Student: The target is a ChsH2 C-terminal OB-fold domain-containing protein from Pseudomonadota: MHSSVQSRVQGGRLEPETLWLSGSRDKRTGRGVFPEVPETSPARPLYETITLSETASVYSFTVIHPNPKTGHPPFFLIYADFPEEVRVFGRLELPNGERPRIGMTVRAVAPSPSDEGAGAEEYVFVPADEVTR

The starting minibinder is: DPDEGIEVENEIYPFGNTLFVYVKMKIKGKIFRAPIPVKLKDDVTEREVTKFIDKLRKILQKLAIYISKLLN

A model of the two together, with the target as the first chain:
Amino acid sequence: MHSSVQSRVQGGRLEPETLWLSGSRDKRTGRGVFPEVPETSPARPLYETITLSETASVYSFTVIHPNPKTGHPPFFLIYADFPEEVRVFGRLELPNGERPRIGMTVRAVAPSPSDEGAGAEEYVFVPADEVTR
Amino acid sequence: DPDEGIEVENEIYPFGNTLFVYVKMKIKGKIFRAPIPVKLKDDVTEREVTKFIDKLRKILQKLAIYISKLLN
């Protein structure tokens, strides 16, 4: 049941739809975890399933600079804090030349199908598509 | 909140089986920078970088808390 996210048109360009992430919340403490606690886990009864908010804030980032001989551009890995107090690790895609910022607003989307070798990713972060700049 | 006032940014440059990690932490307004060479078993892969970043985050969180106490 992993159908591709339907794209939306915005400003004459296709924009991917938000991929809504699921986590778990510890019923005793209120603390969240990602990914969702599996149904088969012995700890599952201690948690409740939650759907994370649309947007999160970059808590920290790392820029990876591959060997120039590979031809691969730098790429970004982040920890994103969701309002549900869940911290999620993932890759951040930015327009060419842009750099992540602490506190930047992001949202999860389905990975681009053009990278078949990275088909192991279930989500990637992009800047939140806000009307205000 | 133990993470309040702590910001962490990293730059990583792989050279063969070594990652040169440039850490920048901002803790209570003070900036700390450190280059950290990390030797891996094999040539750098995306999986190994991901494992390292998760481990680095935990170590830096502990270090940042320690430094924050010293600044008081």
């Amino acid at each position: 049941m992993h159908s591709s996210v339907q794209s939306r048109v915005q400003g004459g360009r296709l924009e991917p739809e938000t991929l809504w992430l699921s986590g778990s919340r510890d019923k005793r403490t209120g603390r969240g975890v990602f990914p969702e606690v599996p149904e088969t886990s012995p700890a599952r009864p201690l948690y409740e399933t939650i759907t994370l908010s649309e947007t999160a804030s970059v808590y920290s980032f790392t820029v990876i600079h591959p060997n120039p001989k590979t031809g691969h551009p730098p790429f970004f890995l982040i920890y994103a804090d969701f309002p549900e107090e869940v911290r999620v690790f993932g890759r951040l895609e930015l327009p060419n030349g842009e750099r992540p910022r602490i506190g930047m607003t992001v949202r999860a989307v389905a990975p681009s199908p053009s990278d078949e070798g990275a088909g192991a990713e279930e989500y990637v972060f992009v800047p939140a598509d806000e009307v205000t700049r | 909140d133990p993470d309040e006032g702590i910001e962490v940014e990293n730059e990583i440059y792989p050279f063969g089986n070594t990652l040169f990690v440039y850490v920048k932490m901002k803790i209570k307004g003070k900036i700390f920078r450190a280059p950290i060479p990390v030797k891996l078993k094999d040539d750098v892969t995306e999986r190994e970088v991901t494992k390292f970043i998760d481990k680095l985050r935990k170590i830096l969180q502990k270090l940042a808390i320690y430094i924050s106490k010293l600044l008081n």

All structures and outcomes here are computed rather than measured, so real binding may differ.

If we put valine in place of binder Pro14 and leucine in place of Val49, do we lose affinity?

Tutor: No, predicted affinity rises greatly. The starting design has no reliable placement, whereas Val14 now makes a backbone hydrogen bond with target His65 and rests against Pro66 and Asn67. Binder Leu49 only grazes target Ile64 and Phe75. Valine supplies the backbone NH that proline lacks, which may help, although the substitutions are not separated here. This mutant becomes the reference.

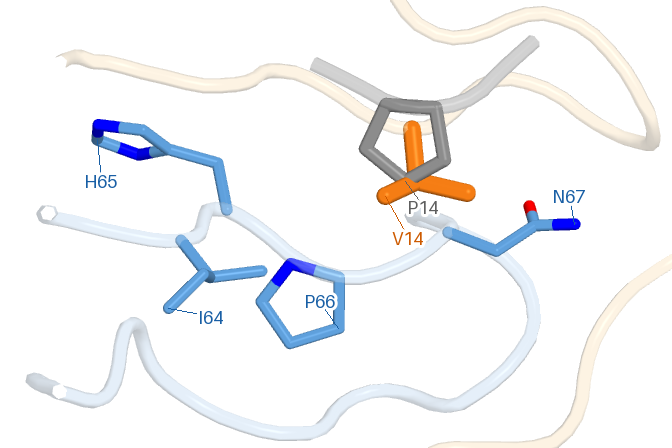
Valine in place of binder Pro14 beside target His65, Pro66 and Asn67, with the old side chain gray, the new orange and target residues blue. In every panel, a dashed line is a polar contact in that particular model; the discussion ignores those that don't recur across predictions.

Student: Should alanine in place of binder Glu11 be considered a gain-of-binding substitution?

Tutor: No, it is predicted to lose binding heavily. Glu11, on the binder's first strand, lies against target Val63, hydrogen-bonds to His65 and forms a salt bridge with Arg99. Alanine leaves no dependable docking, suggesting that the carboxylate is an anchor.

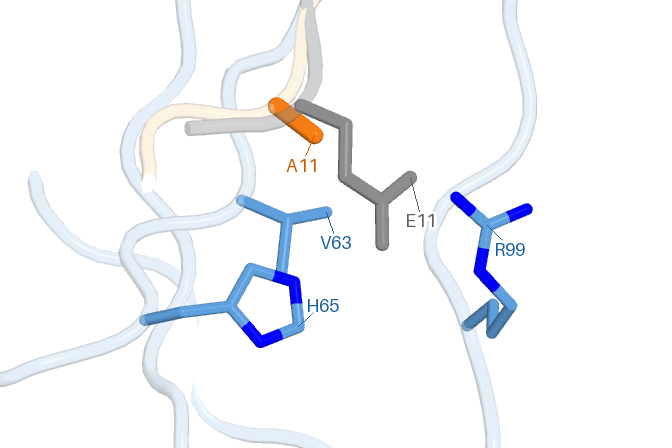
Alanine in place of binder Glu11, with target Val63, His65 and Arg99.

Student: Is glutamate in place of binder Asp54 an upgrade or a downgrade?

Tutor: A predicted upgrade, and it enters the reference. From the binder's first helix, either acid touches target Phe89 and makes a backbone hydrogen bond with Tyr79. Aspartate's additional bond to Tyr79 disappears, as does binder Ile53's contact with target Ile64, so the contacts do not explain the gain.

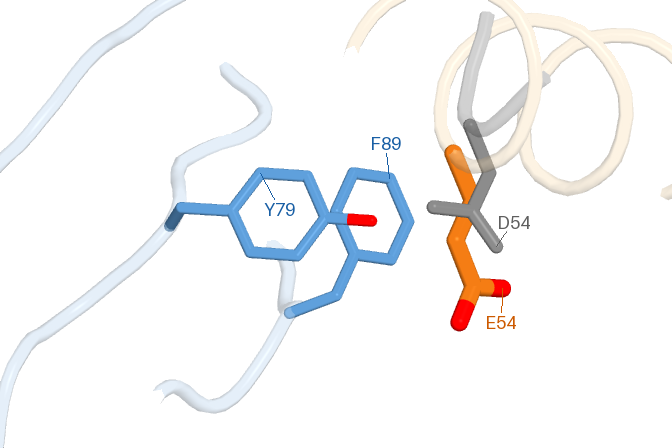
Glutamate in place of binder Asp54, with target Tyr79 and Phe89.

Student: Does serine in place of binder Val8 give a stronger binder than the reference?

Tutor: No, a much weaker one in the model. Val8 brushes target Ser60, Phe61 and Ile102. Serine gains a backbone bond with Phe61, but the binder's helix loses hydrogen bonds to target Tyr59 and Tyr79. A small polar residue on this strand may disturb how the helix sits.

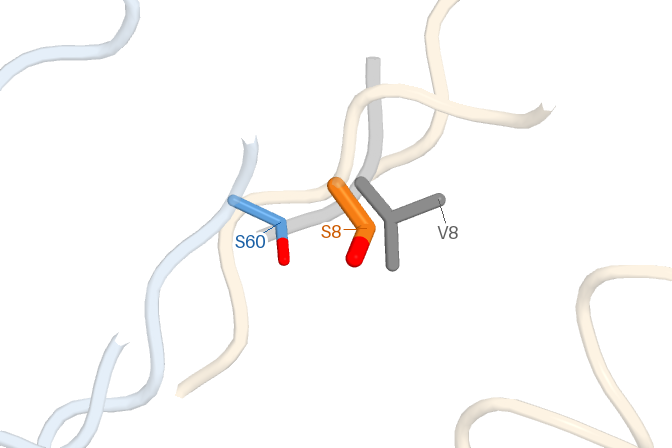
Serine in place of binder Val8, near target Ser60.

Student: True or false: isoleucine in place of binder Asn10, with proline in place of Val14, strengthens binding.

Tutor: False; predicted binding gets weaker. Ile10 keeps the backbone bonds with target Phe61 and Val63 but loses asparagine's hydrogen bond to Thr62. Pro14 touches target His65 and Pro66 without valine's backbone bond. Either loss could be responsible.

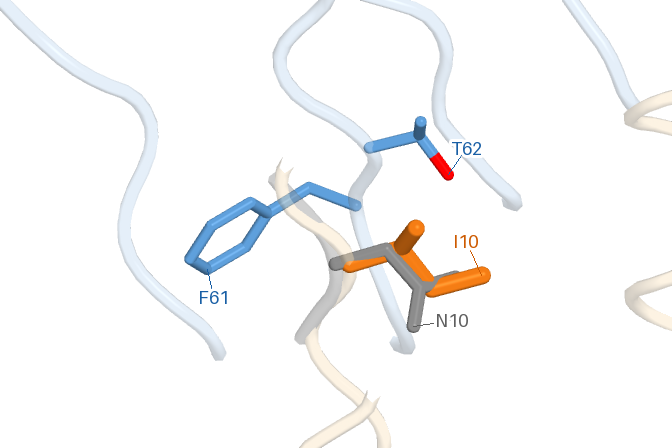
Isoleucine in place of binder Asn10, with target Phe61 and Thr62.

Student: With histidine in place of binder Asn10 and lysine in place of Arg57, do we lose affinity?

Tutor: Yes, computed affinity falls. Histidine preserves asparagine's bonds to target Phe61, Thr62 and Val63. Lysine, on the helix, keeps arginine's contacts with target Ser60 and Tyr79 and also reaches Thr62 and Ile78. These contacts offer no clear reason for the decline.

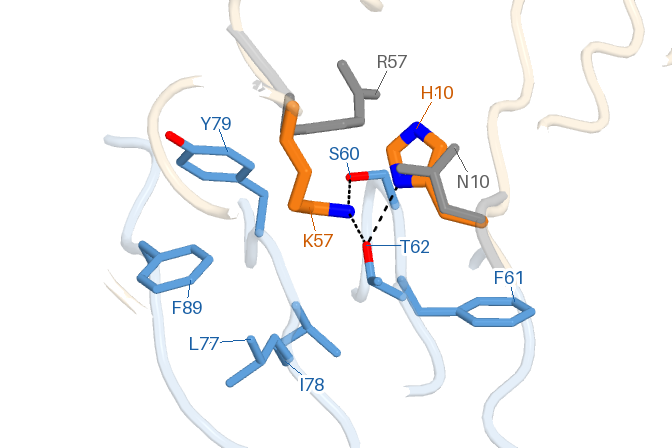
Histidine in place of binder Asn10 and lysine in place of Arg57, with target Ser60, Thr62 and Tyr79.

Student: Does glycine in place of binder Val14 count as a gain of binding?

Tutor: No, a large loss is expected. Valine holds the target's His65 to Asn67 stretch, while the glycine mutant cannot be placed with confidence. Glycine has a backbone NH, so that group alone seems insufficient; side-chain packing and a stiffer strand probably matter too.

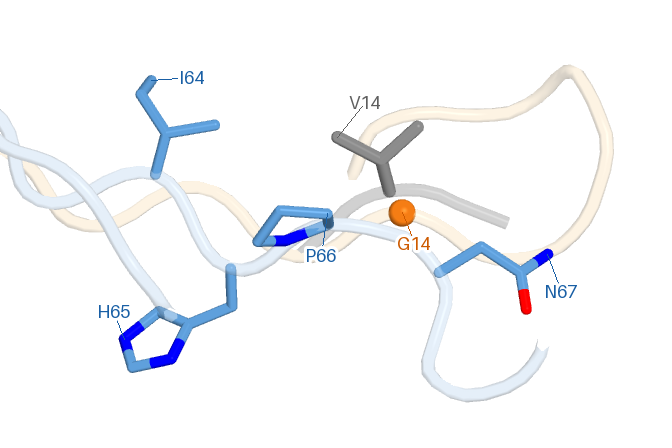
Glycine in place of binder Val14, with target His65, Pro66 and Asn67.

Student: Is serine in place of binder Glu54 an upgrade or a downgrade?

Tutor: A steep downgrade, by prediction. Serine still touches target Phe89, but the bond with Tyr79 is gone, and binder Thr50 loses its contact with target Phe89. Serine may lack the reach or acidity that both aspartate and glutamate offer.

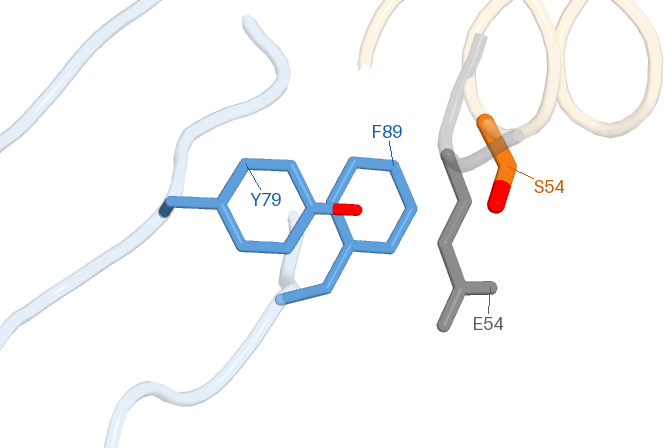
Serine in place of binder Glu54, with target Tyr79 and Phe89.

Student: Is the mutant with glycine in place of binder Lys58 and tryptophan in place of Gln61 stronger than the reference?

Tutor: No, it is modelled as weaker. Lys58 only skims target Tyr79, but Gln61 packs against and hydrogen-bonds to target Tyr59. Neither replacement keeps a consistent contact. Losing that bond may hurt, and glycine may also loosen the helix.

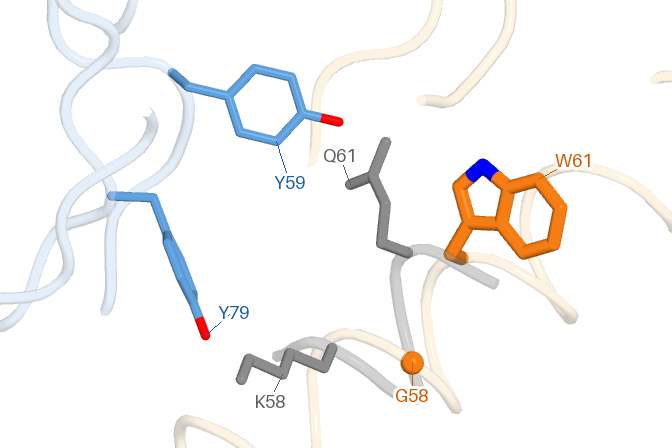
Glycine in place of binder Lys58 and tryptophan in place of Gln61, with target Tyr59 and Tyr79.

Student: True or false: asparagine in place of binder Phe15 strengthens binding.

Tutor: False; predicted binding is essentially unchanged. Phenylalanine leans on target Pro68, while asparagine just brushes Asn67. The ring contact appears dispensable, though the reference keeps Phe15.

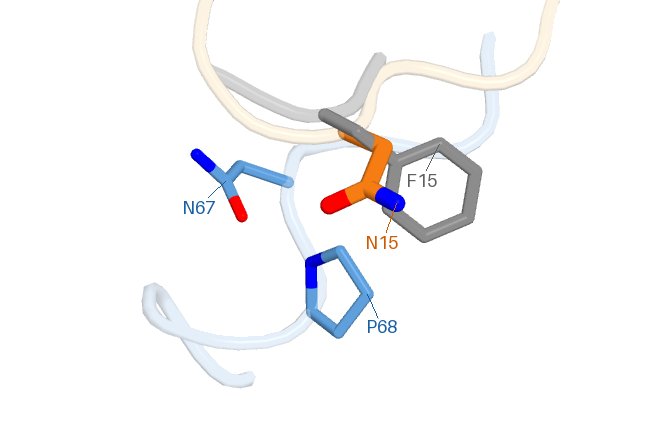
Asparagine in place of binder Phe15, with target Asn67 and Pro68.

Student: If we put isoleucine in place of binder Val8 and valine in place of Ile53, do we lose affinity?

Tutor: No, we are predicted to gain it, and both join the reference. Ile8 forms a backbone bond with target Phe61, which valine only grazes. Val53 keeps isoleucine's packing against target Thr62 and Leu77 and adds Phe89. Neither can take sole credit, and since serine at position 8 makes the same backbone bond, any benefit there probably also requires a hydrophobic side chain.

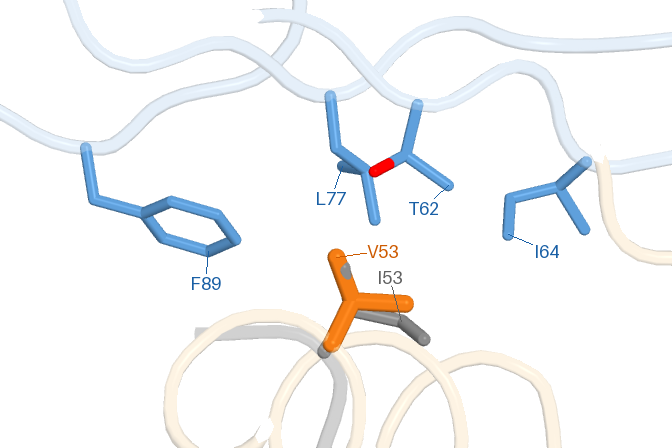
Valine in place of binder Ile53, with target Thr62, Leu77 and Phe89.

Student: Should phenylalanine in place of binder Leu49, with tryptophan in place of Arg57, be considered a gain-of-binding mutant?

Tutor: No, it loses binding in the model. Phe49 touches target Ile64 as leucine now does, and Trp57 retains arginine's contacts while adding target Arg87. However, binder Glu54 loses its bond with target Tyr79, and binder Glu11 its packing against target His65. The bulky rings may nudge these partners apart.

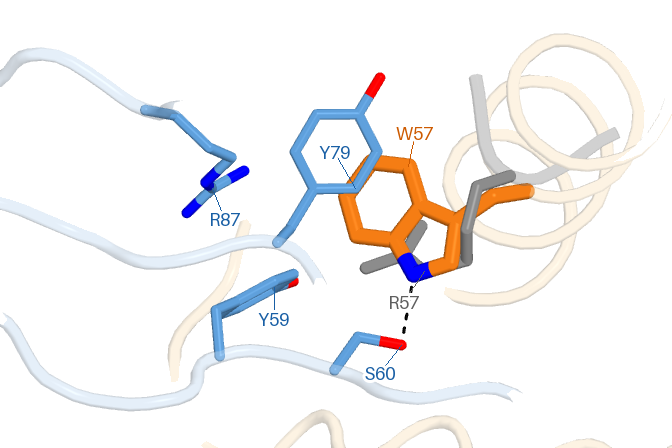
Tryptophan in place of binder Arg57, with target Tyr59, Ser60, Tyr79 and Arg87.

Student: Is glycine in place of binder Arg57 an upgrade or a downgrade?

Tutor: An upgrade in predicted binding, so it is carried forward. Arginine lies against target Tyr59, Ser60 and Tyr79 and hydrogen-bonds to Ser60; glycine scarcely meets Tyr79. Binder Ile8 now packs against target Tyr59 and Ser60, and binder Asp3 takes over from Gln61 in bonding to that tyrosine. Removing the long side chain may let these neighbours settle closer.

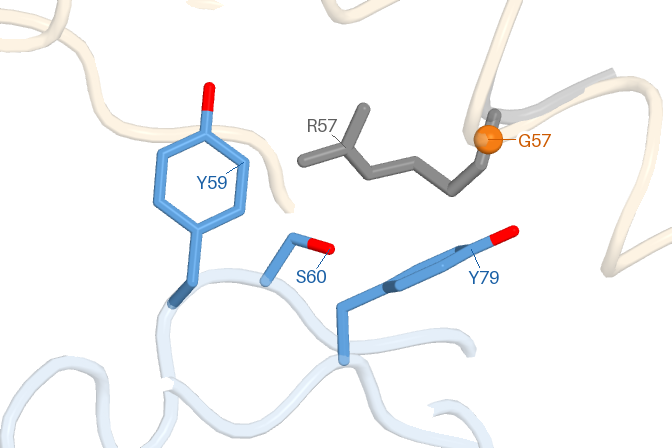
Glycine in place of binder Arg57, with target Tyr59, Ser60 and Tyr79.

Student: With valine in place of binder Glu7 and asparagine in place of Gly16, is binding stronger than the reference's?

Tutor: No, it is computed as equivalent, and neither is kept. Valine touches target Ile102 just as glutamate does. In the binder's loop, Asn16 turns a faint contact into hydrogen bonds with target Asn67 and Lys69, which perhaps only replace bonds to water.

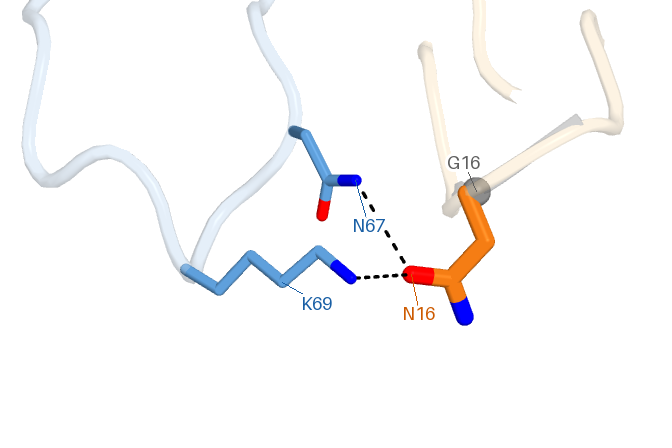
Asparagine in place of binder Gly16, with target Asn67 and Lys69.

Student: True or false: methionine in place of binder Phe15, with glycine in place of Glu46, strengthens binding.

Tutor: False; expected binding stays about level, and the reference stands. Phe15's contact with target Pro68 and Glu46's with target Phe75 both vanish, along with some packing elsewhere. Both positions seem peripheral.

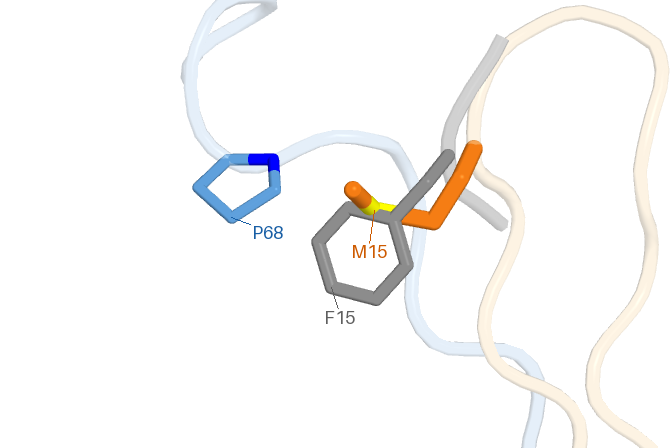
Methionine in place of binder Phe15, near target Pro68.

Student: If we put leucine in place of binder Lys58, do we lose affinity?

Tutor: No, predicted affinity is kept. Leucine rests against target Tyr79, which lysine hardly reaches, but the added contact apparently contributes little. The reference retains lysine.

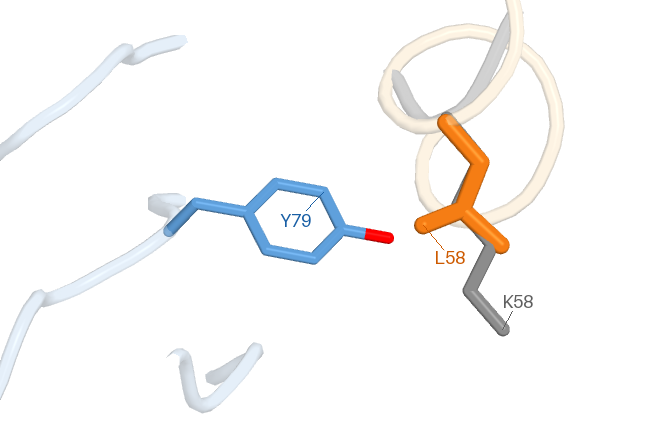
Leucine in place of binder Lys58, near target Tyr79.

Student: Which design comes out best overall?

Tutor: The one carrying Ile8, Val14, Leu49, Val53, Glu54 and Gly57. Its interface is confidently modelled, and its predicted binding is far better than the starting design's: DPDEGIEIENEIYVFGNTLFVYVKMKIKGKIFRAPIPVKLKDDVTERELTKFVEKLGKILQKLAIYISKLLN

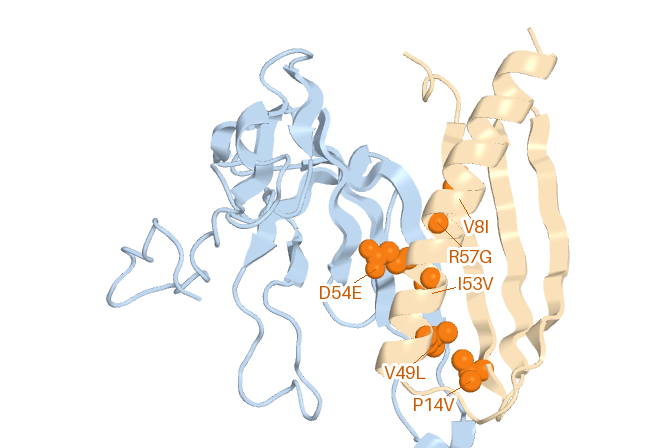
The whole final complex, with the target pale blue, the binder pale orange and side chains that differ from the start as orange spheres.

Student: What does this target want from a binder?

Tutor: The predictions favor a strand whose positions 8, 10, 12 and 14 pair with the backbone of target Phe61, Val63 and His65. They prefer hydrophobic, branched side chains at binder positions 8 and 14, and glutamate at 11 facing target His65 and Arg99. Asparagine at 10 suits target Thr62, though its contribution is not isolated.

On the binder's helix, they favor compact Thr50 and Val53 against target Leu77 and Phe89, glutamate at 54 by target Tyr79, and glycine at 57, which seems to leave room around target Tyr59 and Ser60. Binder positions 7, 15, 16, 46 and 58 tolerate some change.

They disfavor alanine at binder position 11, serine at 8 or 54, glycine and probably proline at 14, and large rings at 49 and 57 together. Extra contacts alone do not ensure better predicted binding.